Nanobody designs against a Phycisphaerae lipoprotein

Target, a lipoprotein from Phycisphaerae (possibly one domain of it): MNRIALFVLLLFVAGCSTPQHSWPGNSRDTVWSAMVAAANTPDYDSNDPRKRWILVENVVDANATISQIIINRKLRRSLKLPLQNEQKDTRDWFFKIQLLPNNPPTATFDTVYKTLVPSRTIDEAERYFHLVDLLLEKPTN

Starting nanobody, numbered sequentially rather than by an antibody scheme: QVQLQESGGGLVQAGGSLRLSCAASGSVPSFLYMGWYRQAPGKQREFVAISGQRSTYDAGSVKGRFTISRDNAKNTVYLQMNSLEPEDTAVYYCNVVVLDIQYWGQGTQVTVSA

Structure prediction before any mutation:
């Protein structure tokens, strides 16, 4: 990633906006509560072993004063590739979720330390925002 | 400001059923989320199910066997556990989220014998 940084950091940054999502028709307090609930509700069950993680730790720091949630998430999986021994894979992921001052309520999803590849950040943002949607029962609340 | 009272745990044979209850009292705003988590010996706490006012979401690991439901008039959440397996043995915790504050119940033991 850093090897493409200077000219492609602008392209990388310009080609990748921070994932965000809006919830028209919902109050800010309702969205915030759903966001905190979703942060505490990781579910990595999957029939695809590359997507099936065991949750080792999920620490949620929700700060309503600045409308920010920090998630420290530790995950583990055992991945067996063809013609290889089983590999144990452990990841520490840090997410920052910000509820913007906008109307309608709008949140961004990003990483704290940029330790994830961009596609994983997008995948995690989609998982998170989808769960928030489910908890809000659109367009009600 | 939210107080939780859990009940319904116990010992059951594999294939059996149990129903857990968790009643929330105090100042309970309309955006209250109530859920169930479980922790088996030597494992980390695992999400089981969550309910809003009219919405629910169940973890994939218990989908089709466990059902969360909610009585909004009593601010009580239930977890109906069917087709129990020994792997479901854990302490089950009620969780309530109000804004940025989480409340946890004391936990109730569920033990499923083979």
């Amino acid at each position: 990633m850093n090897r493409i940084a200077l000219f492609v950091l602008l392209l990388f940054v310009a080609g990748c906006s921070t994932p965000q999502h809006s919830w028209p028709g919902n109050s800010r307090d309702t969205v915030w509560s759903a966001m905190v609930a979703a942060a505490n509700t990781p579910d990595y069950d999957s029939n695809d072993p590359r997507k099936r993680w065991i949750l080792v730790e999920n620490v949620v720091d929700a700060n309503a004063t600045i409308s920010q949630i920090i998630i420290n998430r530790k995950l583990r999986r055992s991945l067996k590739l063809p013609l290889q021994n089983e590999q144990k894979d452990t990841r520490d992921w840090f997410f920052k979720i910000q509820l913007l001052p906008n109307n309608p309520p709008t949140a961004t999803f990003d990483t704290v330390y940029k330790t994830l590849v961009p596609s994983r950040t997008i995948d995690e943002a989609e998982r998170y925002f989808h769960l928030v949607d489910l908890l809000l029962e659109k367009p009600t609340n | 400001q939210v107080q939780l009272q859990e009940s319904g745990g116990g010992l059951v044979q594999a294939g059996g059923s149990l129903r857990l209850s968790c009643a929330a009292s105090g100042s309970v705003p309309s955006f209250l989320y109530m859920g169930w988590y479980r922790q088996a010996p030597g494992k980390q706490r695992e999400f089981v199910a969550i309910s809003g006012q009219r919405s629910t979401y169940d973890a994939g690991s218990v989908k089709g066997r466990f059902t969360i439901s909610r009585d909004n008039a009593k601010n009580t959440v239930y977890l109906q556990m069917n087709s129990l397996e020994p792997e479901d043995t854990a302490v089950y915790y009620c969780n309530v989220v109000v804004l940025d504050i989480q409340y946890w119940g004391q936990g109730t033991q569920v033990t499923v014998s083979a």

All structures and binding effects described here were computed, and none is an experimental finding.

When introduced into the starting binder, p.Tyr33Trp/p.Arg54Tyr was predicted to impair binding severely. Tyr33 in CDR1 had rested against target Ser33, Ala34, Ala37 and Leu135 and hydrogen-bonded to the Leu135 backbone, while Arg54 in CDR2 had grazed target Glu137. The variant had no reliable pose. Tryptophan may have been too large for that helical surface, but neither mutation was tested alone.

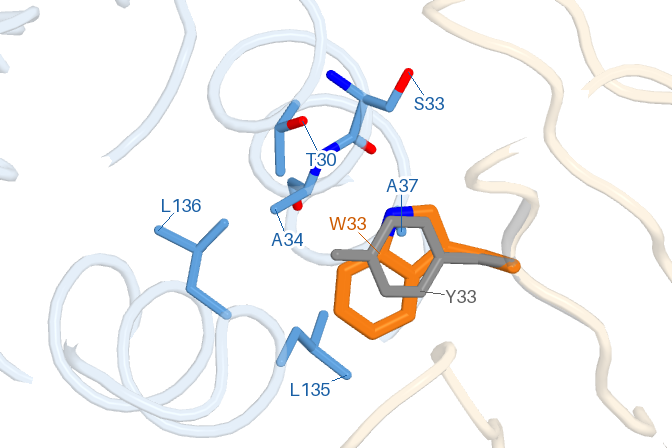
p.Tyr33Trp is laid onto the earlier pose near target Ser33, Ala34, Ala37 and Leu135, with the old side chain gray, the new one orange and target residues blue. Throughout, dashed lines are the polar contacts of just the one model drawn; the text counts only contacts that most of the models share.

With p.Phe31Leu/p.Ser55Arg, the binder was expected to bind far less avidly than the start. Phe31 in CDR1 had touched target Ser33, and Ser55 in CDR2 had lain against target Leu135 and Glu137, bonding to the Leu135 backbone. No dependable complex emerged. A long arginine might not fit where serine approached the main chain so closely.

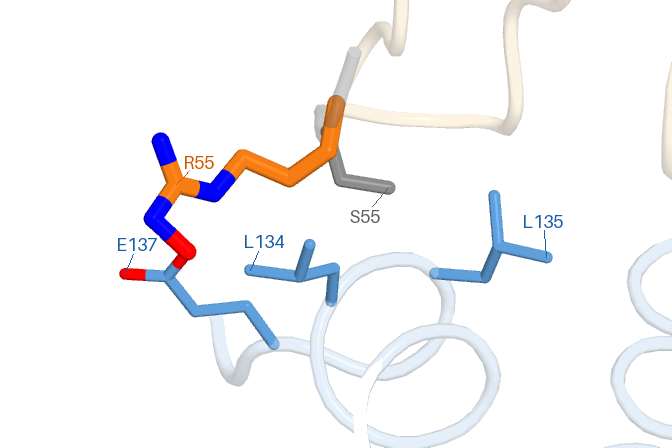
p.Ser55Arg is shown with target Leu134, Leu135 and Glu137.

Introduced into the starting binder, p.Arg54Ala/p.Val97Thr was a large predicted improvement, and this became the working design. Where arginine had only brushed target Glu137, Ala54 settled against Glu137, Lys138 and Pro139, suggesting that a small residue let CDR2 approach this loop. Thr97 in CDR3 kept valine's contact with target Val36 and added Ala37. Binder Tyr33 and Ser55 both lost their bonds to the target Leu135 backbone, with Tyr33 bonding to the Thr30 backbone instead. The gain could not be divided between the mutations.

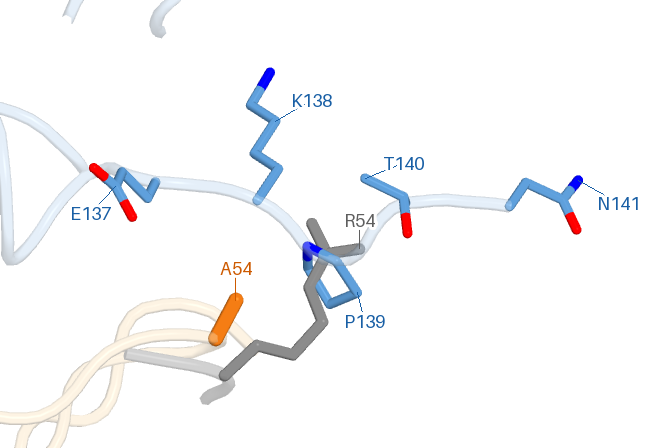
p.Arg54Ala is shown with target Glu137, Lys138 and Pro139.

After p.Tyr57Thr/p.Thr97Tyr/p.Leu99Asn, the binder showed a large loss in computed affinity relative to the working design. Tyr57 in CDR2 had hydrogen-bonded to target Asp43 and leaned on Leu131, whereas the shorter threonine scarcely reached Leu131. In CDR3, Asn99 gave up leucine's contacts with target Asp29 and Trp32, and Tyr97 still met Val36 and Ala37. Lost reach at position 57 was one plausible cause.

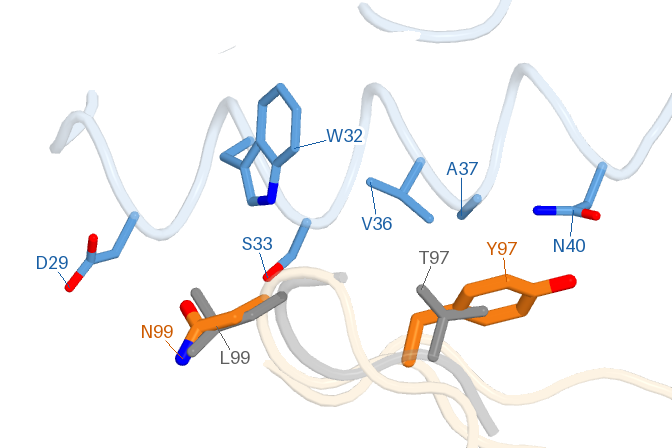
p.Thr97Tyr/p.Leu99Asn is shown with target Asp29, Trp32, Val36 and Ala37.

When introduced into the working design, p.Gln53Lys/p.Thr56Tyr/p.Thr97Met was predicted to weaken binding greatly. In CDR2, Gln53 had contacted target Pro139 and Thr56 had skimmed Leu134, while Thr97 had sat on the helix bearing Val36 and Ala37. All the replacements were larger, so crowding was possible, but there was no trustworthy pose in which to locate it.

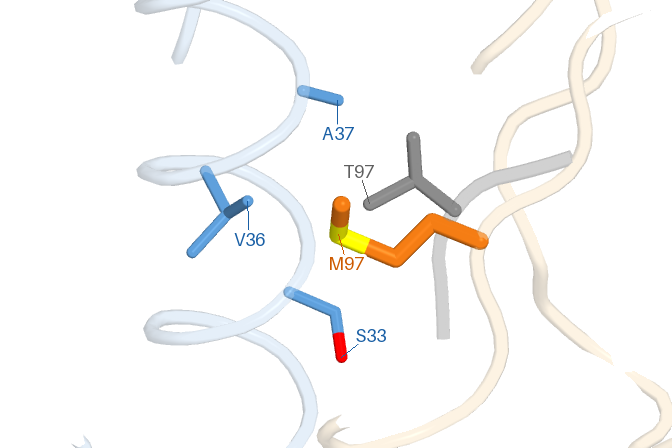
p.Thr97Met is laid onto the earlier pose beside target Ser33, Val36 and Ala37.

With p.Leu99Phe/p.Gln102Phe, the modelled binder bound much less avidly. Phe99 retained leucine's contacts with target Asp29 and Trp32, and Phe102 in CDR3 lay against target Asn40, which glutamine had hardly reached. Binder Tyr33 lost its bond to the target Thr30 backbone, but the contacts did little to explain so large a decline.

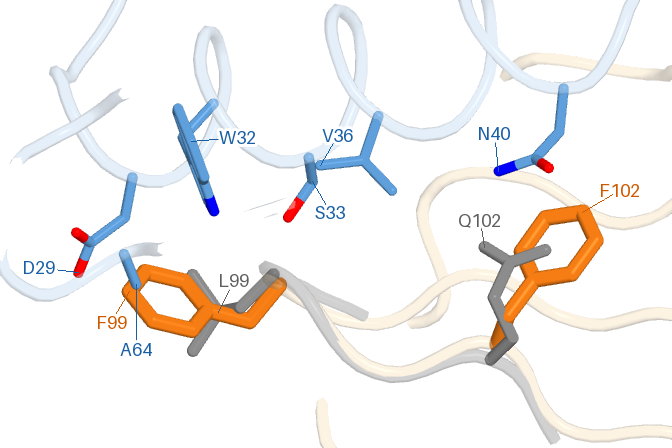
p.Leu99Phe/p.Gln102Phe is shown with target Asp29, Trp32 and Asn40.

Introduced into the working design, p.Thr97Val/p.Leu99Ala was a predicted setback. Valine covered target Val36 and Ala37 as threonine had. Ala99 kept the main-chain bond to target Ser33 but lost Asp29 and Trp32, and neighboring binder Asp100 no longer rested on Trp32. A new bond from binder Gln102 to target Asn40 evidently did not offset the changes.

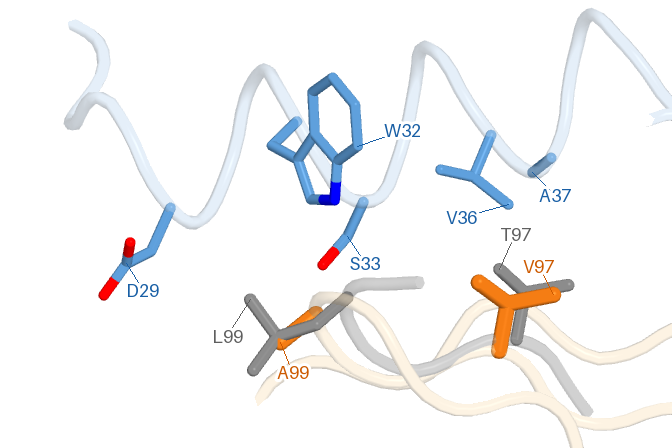
p.Thr97Val/p.Leu99Ala is shown with target Asp29, Trp32, Val36 and Ala37.

After p.Phe31Asn/p.Tyr33Phe/p.Leu99Gly, the binder showed a gain in predicted affinity and became the working design. Asn31 added a hydrogen bond to target Thr30, which phenylalanine had only touched. Phe33 lost the bond to the Thr30 backbone but kept its ring against target Ser33, Ala34, Ala37 and Leu135. Gly99, like alanine, retained only the main-chain bond to target Ser33, yet binder Asp100 now bonded to the target Ala64 backbone and Gln102 met Asn40. Glycine's flexibility may have helped CDR3 settle, although the CDR1 mutations could equally have supplied the gain.

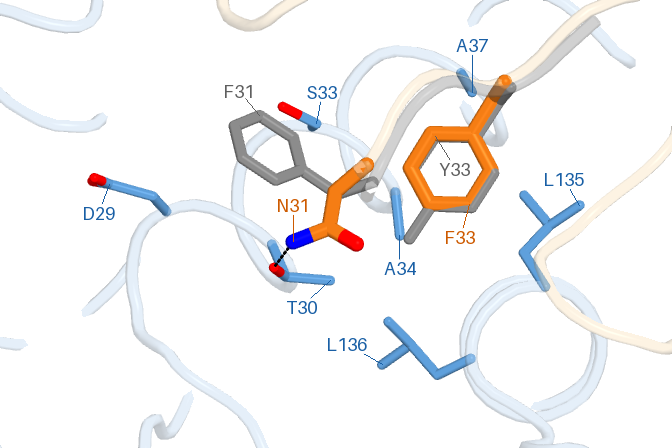
p.Phe31Asn/p.Tyr33Phe is shown with target Thr30, Ser33, Ala34, Ala37 and Leu135.

When introduced into this new binder, p.Ala59Asp/p.Asp100Ile was predicted to impair binding sharply. Asp59 in CDR2 placed a negative charge near target Asp43, and binder Gly60 lost its backbone bond to that residue. Ile100 still touched target Trp32 and Ala64 but could not reproduce aspartate's hydrogen bonds to them. Both repulsion and lost polar contacts probably contributed.

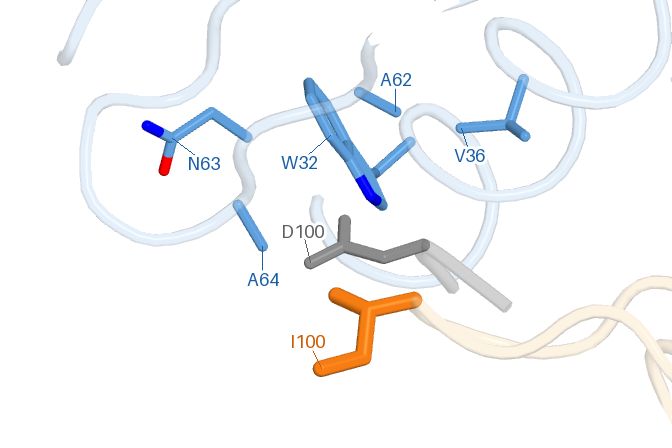
p.Asp100Ile is shown with target Trp32 and Ala64.

With p.Gln53Leu/p.Asp100Ser, the binder was expected to bind more avidly, and both mutations entered the working design. Leu53 preserved the main-chain bond that glutamine had been making to target Leu135 and added a hydrophobic contact with Leu136. Ser100 kept the hydrogen bond to target Trp32 while giving up Ala64, suggesting that a small polar group sufficed there. Binder Ser55 exchanged a bond to target Glu137 for one to the Leu134 backbone.

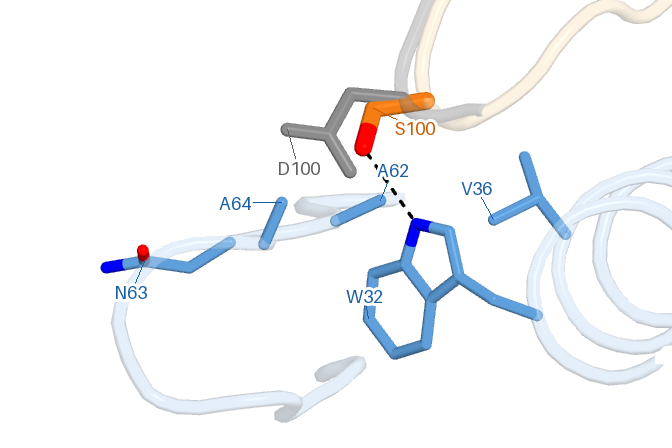
p.Asp100Ser is shown with target Trp32 and Ala64.

Introduced into the working design, p.Tyr57Lys/p.Asp58Glu was an essentially neutral change for predicted binding and was not kept. Lys57 replaced tyrosine's hydrogen bond to target Asp43 with a salt bridge and still touched Leu131, though not Leu134. Glu58, like aspartate, stayed at the fringe of Asp43, and binder Gln44 lost target Val56. The charge pair may simply have balanced the lost contacts.

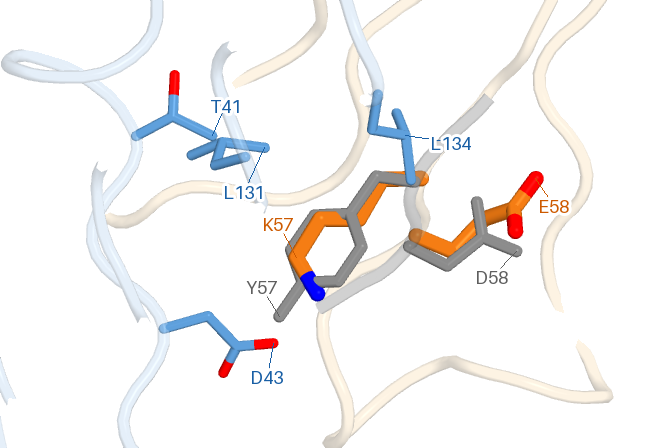
p.Tyr57Lys/p.Asp58Glu is shown with target Asp43, Leu131 and Leu134.

After p.Gly52Tyr/p.Leu53Ile/p.Ser100Met, the binder showed a steep loss in predicted affinity and could not be placed with confidence. Gly52 in CDR2 had lain just beside target Leu135, Leu53 had engaged Leu135 and Leu136, and Ser100 had bonded to Trp32. An aromatic ring and a branch close to the backbone might have distorted CDR2, while methionine removed the serine hydroxyl.

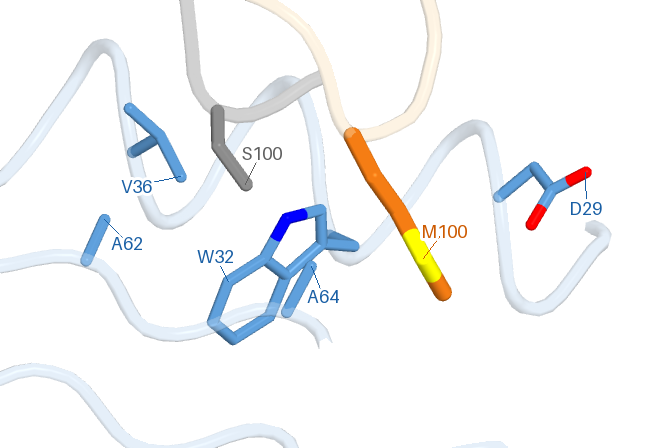
p.Ser100Met is shown with target Trp32, Ala62 and Ala64.

When introduced into the working design, p.Tyr57Lys/p.Ile101Asn had no appreciable effect on predicted binding and was set aside. This time Lys57 touched only target Leu134, without a salt bridge to Asp43, and position 101 in CDR3 made no lasting contact before or after. Binder Ile50 picked up target Thr41 and Ser55 switched its bond back to Glu137, which may have compensated.

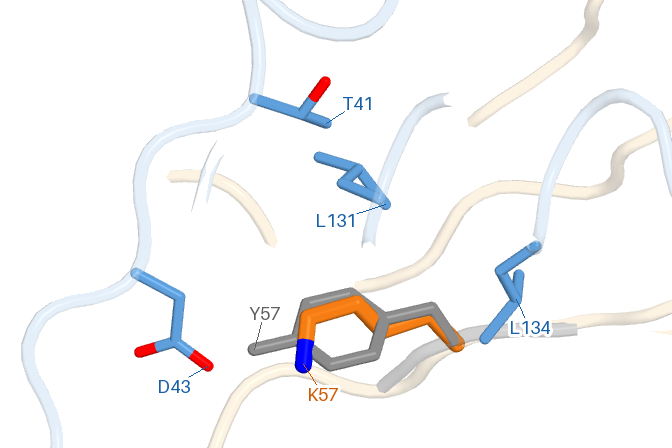
p.Tyr57Lys is shown with target Thr41, Asp43, Leu131 and Leu134.

With p.Ser30Asp/p.Tyr57Lys/p.Gln102Ile, the binder was expected to bind much as before, and the working design stood. Binder position 30 in CDR1 stayed clear of the target, Lys57 again met only target Leu134, and Ile102 added target Val36 to the existing Asn40 contact. Lysine's repeated tolerance suggested that neither a ring at position 57 nor its bond to Asp43 was indispensable.

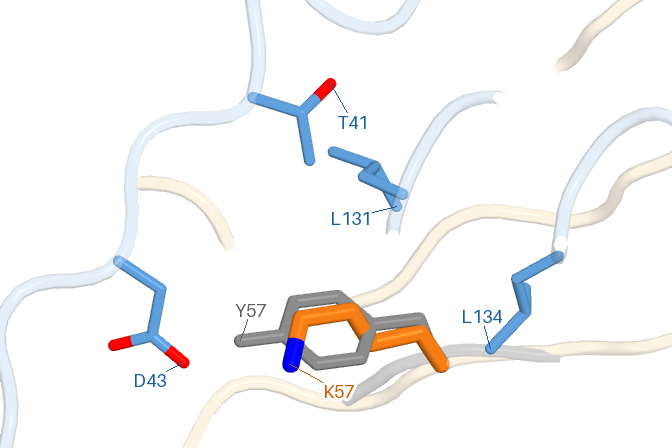
p.Tyr57Lys is shown in this design with target Asp43, Leu131 and Leu134.

Introduced into the working design, p.Leu53Arg/p.Ser100Ile was a setback for modelled binding. Arg53 kept leucine's contacts, added hydrogen bonds to target Asn26 and the Leu136 backbone, and reached Lys138. Ile100 touched target Trp32 and Ala64 but lost the hydrogen bond to Trp32. That loss echoed the earlier isoleucine design, although arginine's proximity to the like-charged Lys138 might also have been costly.

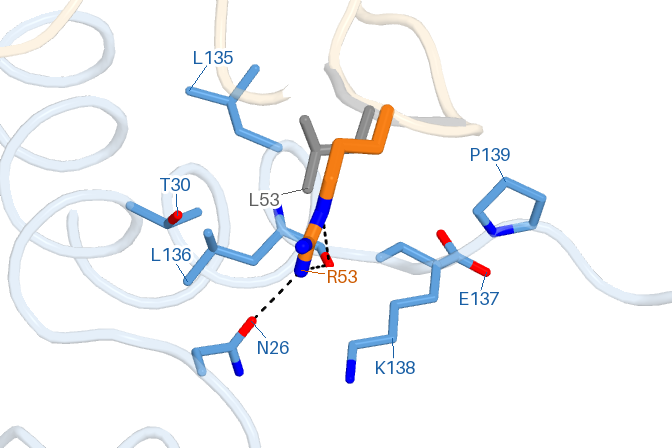
p.Leu53Arg is shown with target Asn26, Leu135, Leu136 and Lys138.

After p.Gly52His/p.Tyr57Phe, the binder showed a large drop in computed affinity. His52 pressed against target Leu135 and bonded to its backbone, while binder Leu53 lost its hold on both Leu135 and Leu136, and Asn31 loosened from target Thr30. Phe57 lost the Asp43 hydrogen bond and traded target Leu134 for Thr41. Since lysine designs had tolerated losing that bond, displacement of CDR2 by histidine seemed the likelier cause.

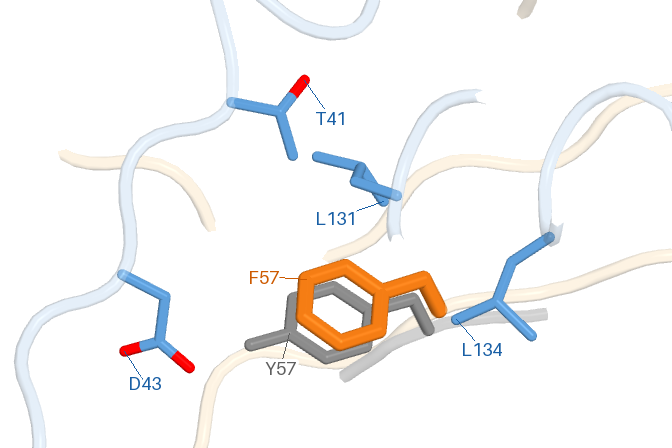
p.Tyr57Phe is shown with target Thr41, Asp43, Leu131 and Leu134.

When introduced into the working design, p.Asp58Leu/p.Thr97Ile was predicted to impair binding. Leu58 remained marginal to target Asp43, and Ile97 met Val36 and Ala37 just as threonine had. Binder Ser55 lost its contact with target Glu137, while Tyr57 gained Thr41. These modest shifts did not clearly explain the result.

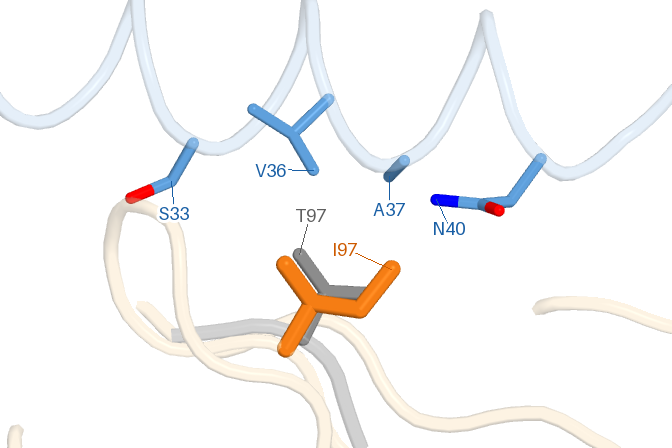
p.Thr97Ile is shown with target Ser33, Val36 and Ala37.

The best design overall carried p.Phe31Asn/p.Tyr33Phe/p.Gln53Leu/p.Arg54Ala/p.Val97Thr/p.Leu99Gly/p.Asp100Ser. It had a confidently modelled interface and was predicted to bind far better than the start.

Final sequence: QVQLQESGGGLVQAGGSLRLSCAASGSVPSNLFMGWYRQAPGKQREFVAISGLASTYDAGSVKGRFTISRDNAKNTVYLQMNSLEPEDTAVYYCNVTVGSIQYWGQGTQVTVSA

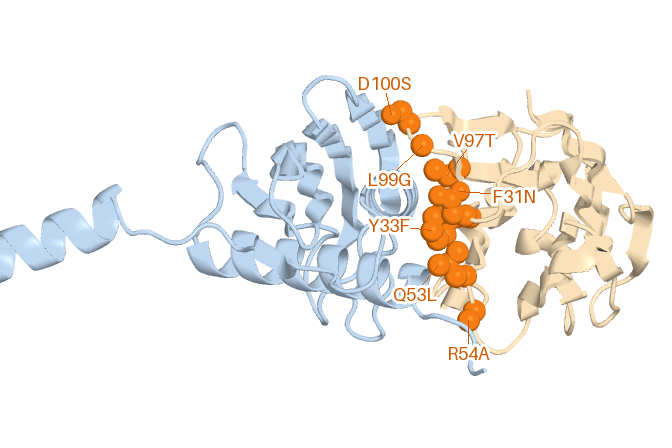
The whole final complex is shown with the target pale blue, the binder pale orange and the side chains that differ from the start as orange spheres.

The predictions favored a close fit to the target helix spanning Thr30 to Ala37, with a polar Asn31 against Thr30, a phenyl ring at binder position 33 over Ala34, Ala37 and Leu135, and a compact Thr97 on Val36 and Ala37. They also favored Gly99 and a small hydrogen-bonding residue at position 100 beside target Trp32. Along target Leu134 to Pro139, they favored main-chain pairing by a CDR2 with Gly52, a hydrophobic Leu53, and small Ala54 and Ser55. Position 57 accepted a long tyrosine or lysine near target Asp43, Leu131 and Leu134, while binder Tyr37, Phe47 and Gly60 held target Asn40, Thr41 and Asp43.

The predictions argued against bulk at binder positions 52, 54 and 55, any tested replacement for Thr97, hydrophobic residues at position 100, and an acid at position 59 facing target Asp43. Because every design combined mutations, these preferences remained inferences about individual positions.